The target is a DUF86 domain-containing protein from Bacteroidota, and the binder is a nanobody.

Target sequence: MSNRYYKALQDILDSIDRIAEYVGFPLDYVAYENNKLVQQAVERNLEIIGEAVKRLLEIAPDIAISDTRKIINMRNKISHGYDEVEHVQVWAVIVNHLPTLKTEAETLLKKND

Starting nanobody sequence: QVQLQESGGGLVQAGGSLRLSCAASGSSSGGSYVDWDRQAPGKQRELVATIKSNGDPLYADSVKGRFTISRDNAKNTVYLQMNSLKPEDTAVYYCNAFRRGPDGDIDDYWGQGTQVTVSS

Folding the sequences together gives this model.
């Protein structure tokens, strides 16, 4: 696999970890909803993740990543910019989709033939 | 390829001031957003401040009123003026530039960090 493939996987992992650091633990939606600084940083990292997933699909159309459409659609909503993205929708991606994506990206990075 | 260089860190007594700089090189334009993050020993990174290319700033509640972020687009440099420093501000400070290109490409750059130590 090309350098672009491994870079995209690493970008996904780095950005997921950064989102986790910014939102903190335990997960607290009310704190997130009230913090524009964190919201903007999370949205930028979701754009990085969505772009990386899009690149992976271009390189390997049958790649073993779940929910690629949800992740790319979230990136498109954030990048479009004319409608404000609902914070609850961003939060749902963080809670419901990023943990699985992290596991899948880690598995793909460890795969050696 | 863009490179970011932080400077201006150091040791200062509580109540003092420092001005951090984040200079971008290797590109004709800076990021659409520039953030300052910090990481204290044994703690997770936290966002401190952000500034858009148009100069609009946002601040963490912990620094609001004490820190001011600004940018000089002609010099491709972002500044963080830190006043009324507290020991709790002790950390390595990192700058990050985020740029969305004309084709939707995303560029994300980090500096190496500059140490700020505030003694009591």
């Amino acid at each position: 696999m090309s350098n672009r493939y491994y870079k995209a996987l690493q970008d996904i992992l780095d950005s997921i970890d950064r989102i986790a650091e910014y939102v903190g633990f335990p997960l607290d939606y009310v704190a997130y909803e009230n913090n524009k600084l964190v919201q903007q940083a999370v949205e930028r990292n979701l754009e990085i993740i969505g772009e990386a997933v899009k690149r992976l699909l271009e390189i390997a159309p049958d790649i073993a990543i779940s929910d690629t459409r949800k992740i790319i659609n979230m990136r498109n909503k954030i990048s479009h910019g004319y409608d404000e993205v609902e914070h609850v929708q961003v939060w749902a991606v963080i809670v419901n989709h990023l943990p699985t994506l992290k596991t899948e990206a880690e598995t793909l990075l460890k795969k050696n033939d | 390829q863009v490179q970011l260089q932080e400077s201006g860190g150091g040791l200062v007594q509580a109540g003092g001031s420092l001005r951090l700089s984040c200079a971008a090189s290797g590109s004709s334009s800076g990021g659409s957003y520039v953030d300052w993050d910090r990481q204290a020993p044994g703690k997770q990174r936290e966002l401190v401040a952000t500034i858009k290319s148009n100069g609009d700033p946002l601040y963490a509640d912990s620094v609001k009123g004490r820190f001011t972020i600004s940018r000089d687009n002609a010099k491709n440099t972002v500044y963080l003026q830190m006043n009324s420093l507290k020991p709790e501000d002790t950390a390595v400070y990192y700058c990050n530039a985020f740029r969305r290109g004309p084709d939707g490409d995303i560029d994300d750059y980090w500096g190496q960090g500059t140490q700020v130590t505030v003694s009591s």

Every structure and every effect on binding described here was computed from models, and none has been tested at the bench.

Carrying Y59G and F98K, the binder was predicted to form a much weaker interaction with the target than the starting design, which was the first running best. Residues are numbered sequentially along each chain. Y59, in CDR2, had only grazed the target's L37, and G59 did the same. F98, in CDR3, had rested against the target's R44, E47 and I48; K98 kept R44 and I48 but lost E47. Elsewhere, the binder's L47 let go of the target's V38 and A41, and the backbone hydrogen bond from G104 to the target's R75 disappeared. New salt bridges from the binder's D103 and D105 to the target's R4 did not make up for this. One likely factor is that K98 put a positive charge beside R44, which is also positive, though the two substitutions were not separated. The starting design remained the running best.

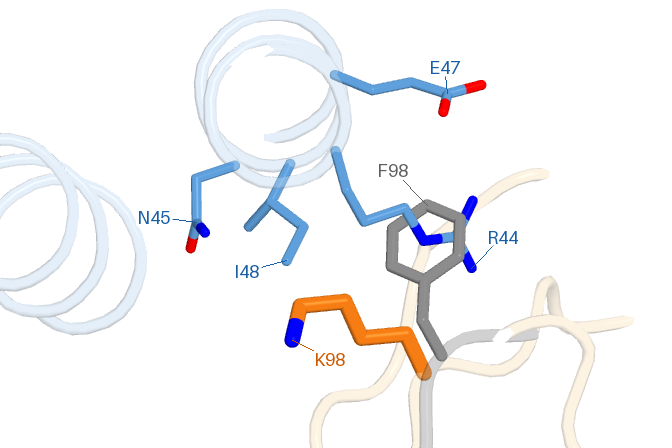
Close-up of F98K with the target's R44, N45, E47 and I48; the old side chain is gray, the new one orange and the target's residues blue. Each close-up shows one of several predicted models, with close polar atoms joined by dashes; the description keeps to bonds found in a majority of the models.

In our computational screen, Y33W together with R100K was predicted to weaken binding by a large margin. Y33, in CDR1, had sat against the target's R44, and W33 kept that contact while adding the target's Q40. R100, in CDR3, had formed a salt bridge with the target's E47, and K100 formed one too. On paper nothing was lost, so the contacts do not explain the result, and the pair leaves open which substitution was responsible. Neither was carried forward.

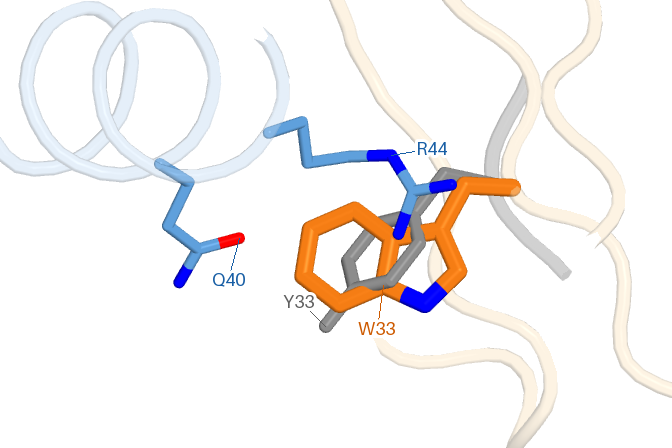
Close-up of Y33W with the target's Q40 and R44.

If I106F was introduced into the binder, binding to the target was expected to weaken greatly. I106 sits in CDR3, where its greasy side chain touched the target's E47, I48 and E51. The model did not place F106 reliably, so its new contacts cannot be described. Phenylalanine is bulkier than isoleucine, and a shortage of room is a reasonable guess at the cause, but no more than that. The running best kept I106.

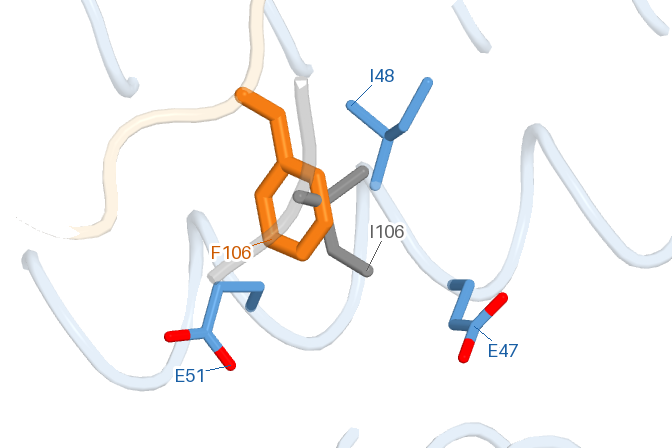
Close-up of I106F with the target's E47, I48 and E51.

For I106W, predicted binding to the target was much lower. This variant put the largest natural side chain at the same CDR3 position, in place of the isoleucine that touched E47, I48 and E51 on the target. Here too the modeled position of the new residue was too uncertain to interpret. The result fits the same tentative idea, that the space around position 106 suits a mid-sized side chain better than a large aromatic one. I106 stayed.

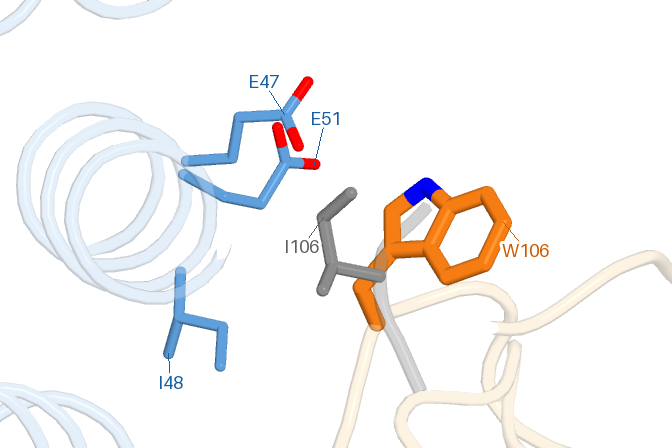
Close-up of I106W with the target's E47, I48 and E51.

With L58F in place, predicted binding fell sharply. L58, in CDR2, had nestled against the target's K36, L37 and Q40, a patch where a leucine can cover L37 and the carbon-rich parts of its neighbors. The model gave no trustworthy placement for F58, so what replaced those contacts is unknown. The wider, flatter aromatic ring may simply have suited this spot less well than leucine. L58 was retained.

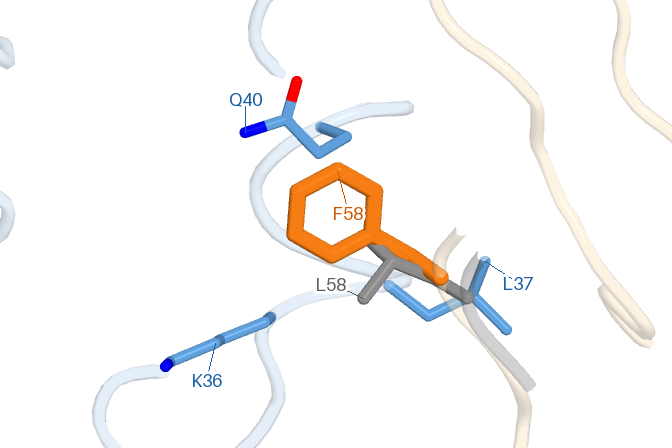
Close-up of L58F with the target's K36, L37 and Q40.

Relative to the running best, T50I with Y59F did not noticeably alter the predicted association with the target. Both positions are in CDR2. T50 had lain against the target's L37, and I50 did likewise; Y59 had only skimmed L37, and so did F59. Further away, the binder's D35 lost its salt bridge with the target's R44, while R100 gained contact with the target's S79 and I106 with the target's R75. These gains and losses may have roughly balanced. With no predicted advantage, the pair was not carried forward.

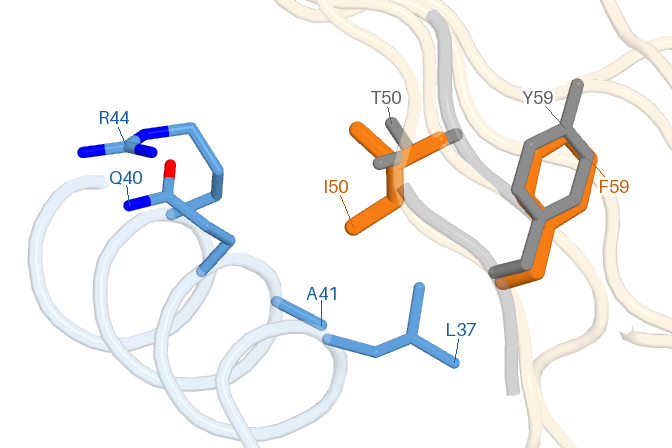
Close-up of T50I and Y59F with the target's L37, Q40, A41 and R44.

Carrying G101L, the binder was predicted to form a stronger interaction with the target than the running best. Position 101 is in CDR3, but neither the original glycine nor the new leucine made a lasting contact with the target. The benefit therefore cannot be traced to a new touch at the interface. Leucine brings a sizable greasy side chain where glycine has none, so an indirect effect within the binder is possible, but the contacts do not show one. G101L was kept, and the variants that follow were built on it.

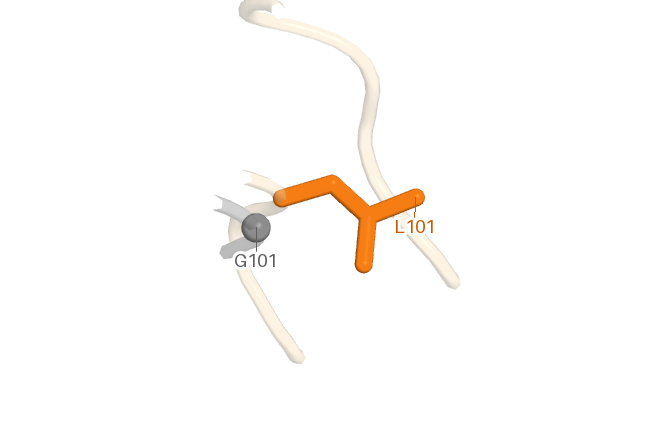
Close-up of G101L, with no target residue near enough to be drawn.

In our computational screen, Y33F together with R100Y was predicted to weaken binding severely. In the running best, Y33 touched the target's R44 and R100 formed a salt bridge with the target's E47. Neither replacement was placed with confidence, so the new contacts are unknown. What is certain is the chemistry: F33 lacks tyrosine's hydroxyl group, and Y100 lacks arginine's positive charge. Losing the charge opposite the negative E47 is a plausible contributor, but the two substitutions were made together and cannot be ranked. Both were dropped.

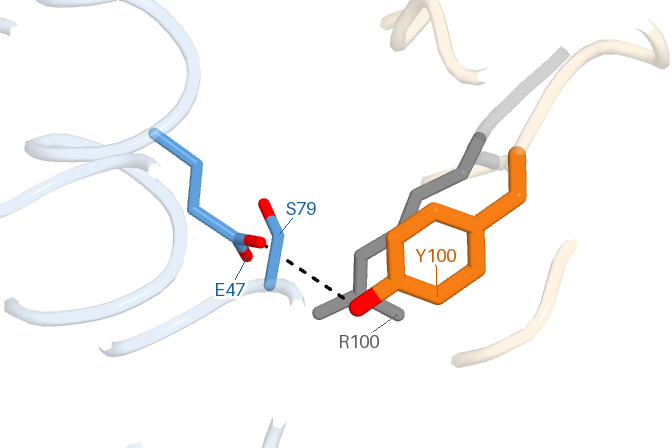
Close-up of R100Y with the target's E47 and S79.

If P57T and D105S were introduced into the binder, binding to the target was expected to improve. P57, in CDR2, had no steady contact with the target, and T57 had none either. D105, in CDR3, was in a mixed setting: it formed a salt bridge with the target's R55 but also lay close to E51, another negative charge. S105 only brushed the target's E51 and R75. Relief of the repulsion between D105 and E51 may have outweighed the lost salt bridge, although P57T was never tested apart from it. Both substitutions joined G101L in the running best.

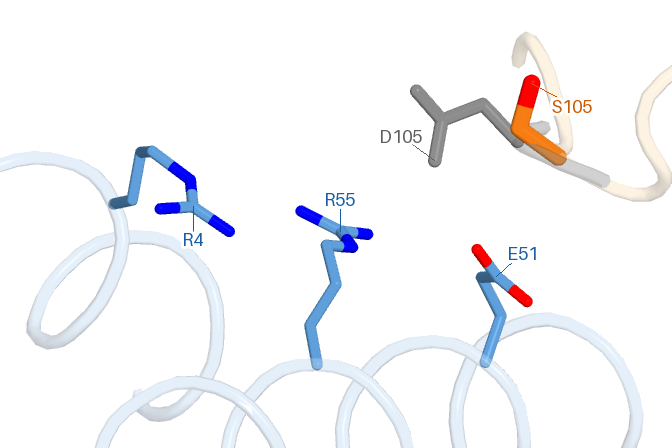
Close-up of D105S with the target's R4, E51 and R55.

For Y33A with I106W, predicted binding to the target was far lower. A33 left only a faint contact with the target's R44, where Y33 had offered a full aromatic face. In the updated running best, I106 touched the target's E47 and I48; W106 kept E47, reached E51 and gave up I48. Around them, the binder's F98 lost its contact with E47, and R100 lost its salt bridge with that same residue. The shrinkage at 33 and the bulk at 106 could each have contributed, and this variant cannot divide the blame. The running best was unchanged.

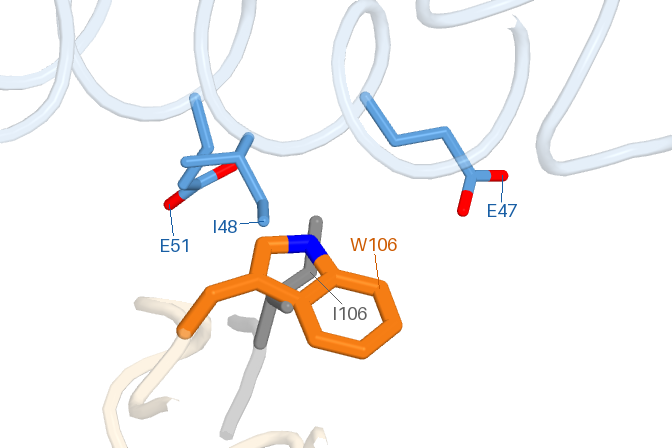
Close-up of I106W, from the variant that also carried Y33A, with the target's E47, I48 and E51.

With R100Y and D108T in place, predicted binding fell steeply. Y100 stayed against the target's E47 and formed a hydrogen bond with it, but the salt bridge was gone. D108, also in CDR3, had paired with the target's R18 and touched I48; T108 kept only I48. A new hydrogen bond between the binder's K52 and the target's Q40 did not rescue the design. Both substitutions removed a charge that had faced its opposite on the target, which probably matters, though their separate shares are unknown. R100 and D108 were both kept.

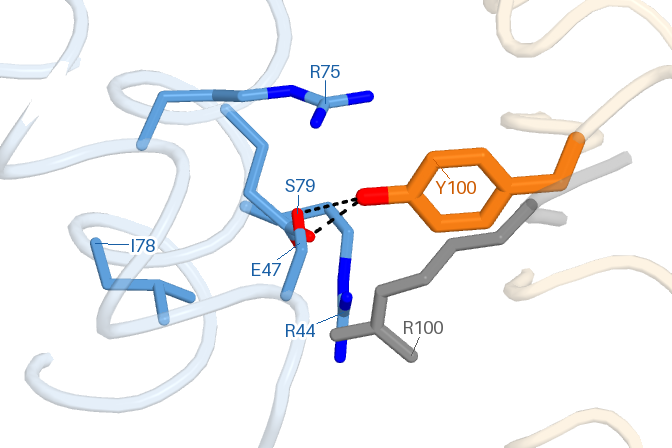
Close-up of R100Y with the target's R44, E47, R75, I78 and S79.

Relative to the running best, I106W was predicted to weaken the association with the target greatly. This time the substitution stood alone and its placement could be read. W106 held on to the target's E47 and I48 and even added a hydrogen bond to E47. The costs appeared nearby: the binder's F98 lost E47, G104 lost its backbone hydrogen bond to the target's R75, and R100 came close to R75, positive against positive. Tryptophan's size may have disturbed neighboring contacts worth more than the one it gained. I106 remained.

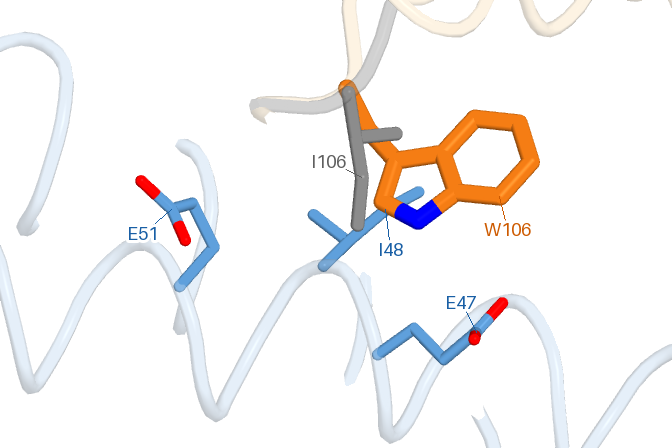
Close-up of I106W, as the only substitution on the updated running best, with the target's E47, I48 and E51.

Carrying I106W and D108H, the binder was predicted to form a much weaker interaction with the target than the running best. W106 again bonded to the target's E47 and rested against it, but no longer touched I48. H108 kept I48 and gained both contact and a hydrogen bond with the target's D11, while giving up the salt bridge with R18. The binder's D37 picked up a salt bridge with R18, yet F98 lost E47. A replacement charge pairing from another position was evidently not enough here, though the pair does not show which substitution cost more. Neither was kept.

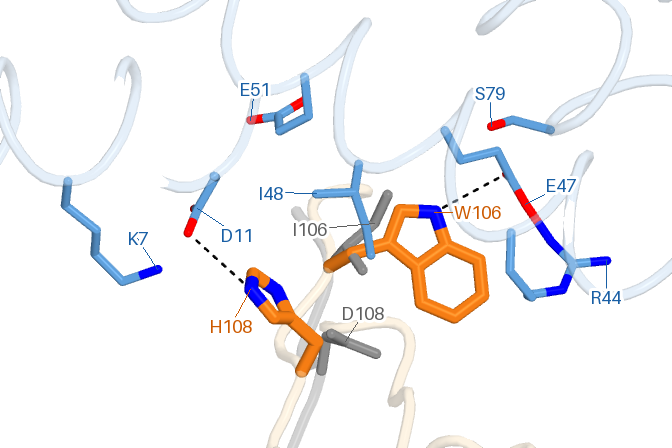
Close-up of I106W and D108H with the target's K7, D11, R44, E47, I48, E51 and S79.

In our computational screen, K52V was predicted to leave binding about unchanged. K52, in CDR2, had only a marginal contact with the target's Q40, and V52 had much the same. Swapping a long, charged side chain for a short, greasy one is a drastic change in chemistry, but it probably mattered little because the residue did so little at the interface. The running best kept K52.

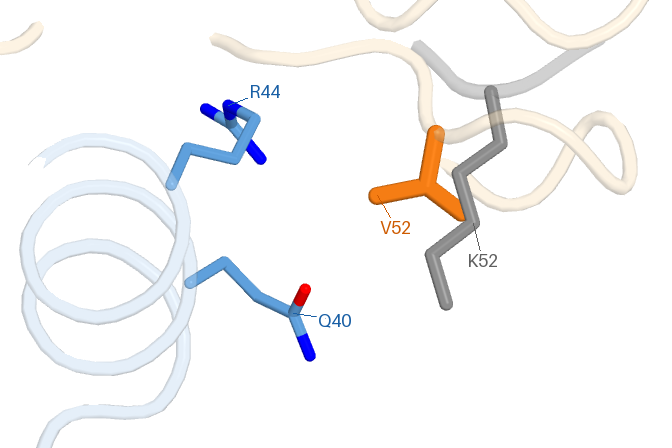
Close-up of K52V with the target's Q40 and R44.

If D108Q was introduced into the binder, binding to the target was expected to weaken substantially. Q108 still touched the target's I48 but lost the salt bridge with R18. The binder's R45 moved into contact with R18, and F98 lost E47. Glutamine is polar, like aspartate, but carries no charge, so this single substitution points to the negative charge as the feature that matters opposite R18. D108 stayed.

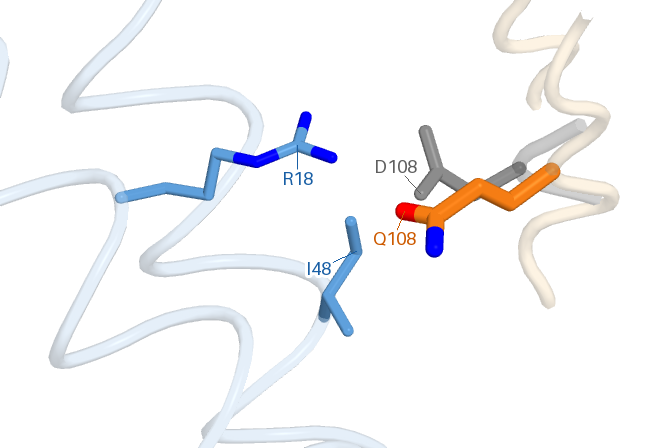
Close-up of D108Q with the target's R18 and I48.

For D56R with I106W, predicted binding to the target was much lower. Position 56, in CDR2, had no steady contact with the target before or after the change. W106 kept the target's E47 and I48 and gained a hydrogen bond to E47, yet the binder's D37 lost its contact with the target's Y22, F98 lost E47, and D108 lost I48. R100 also drew near the target's R75, a like charge. Tryptophan's bulk is again a likely contributor, but any effect of D56R cannot be separated from it. The running best stood.

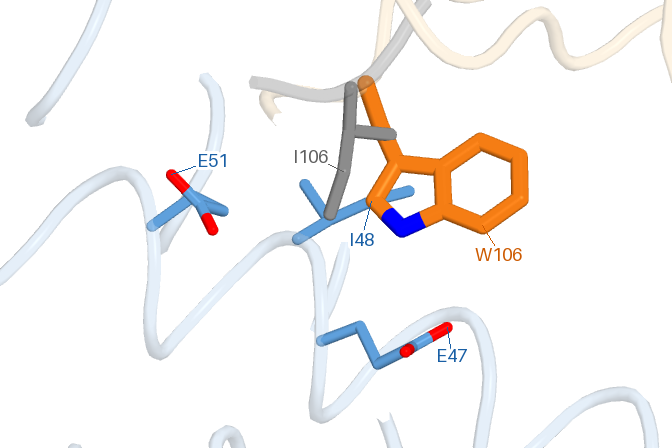
Close-up of I106W, from the variant that also carried D56R, with the target's E47, I48 and E51.

The overall best design was therefore the starting nanobody with G101L, P57T and D105S, predicted to bind far better than the original.

Final nanobody sequence: QVQLQESGGGLVQAGGSLRLSCAASGSSSGGSYVDWDRQAPGKQRELVATIKSNGDTLYADSVKGRFTISRDNAKNTVYLQMNSLKPEDTAVYYCNAFRRLPDGSIDDYWGQGTQVTVSS

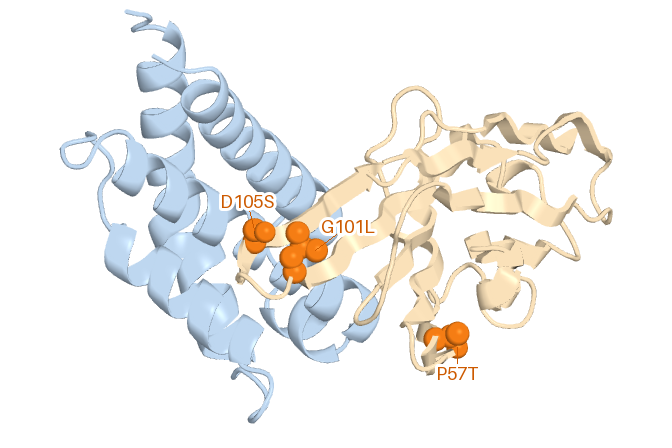
The whole final complex, with the target in pale blue, the binder in pale orange and the side chains that differ from the start as orange spheres.

Taken together, the predictions favor a binder that matches this target's charges and fills its greasy patches without crowding them. The clearest charge lesson is at position 108, where aspartate faces the target's R18: the neutral glutamine failed alone, and threonine and histidine failed in pairs. At position 100, arginine opposite E47 looks best, but lysine and tyrosine were tried only alongside other changes, so that preference is less certain.

Position 106 wants a mid-sized aliphatic side chain against E47 and I48. Phenylalanine and tryptophan were both predicted to do much worse there on their own, even when tryptophan gained a hydrogen bond. Position 58 likewise favors leucine over phenylalanine against K36, L37 and Q40. Tyrosine at 33, beside R44, and phenylalanine at 98, against R44, E47 and I48, are sensible to keep, although their replacements were never tested alone.

Positions 50, 52 and 59 tolerated some change: isoleucine at 50 with phenylalanine at 59, or valine at 52, made little predicted difference. At 105, a small uncharged residue seems preferable to an aspartate near E51, with the caveat that P57T came along with it. Leucine at 101 helped by itself, a reminder that a useful position need not touch the target. The things to avoid are oversized aromatics at 106 and 58, loss of the negative charge at 108, and like charges placed face to face.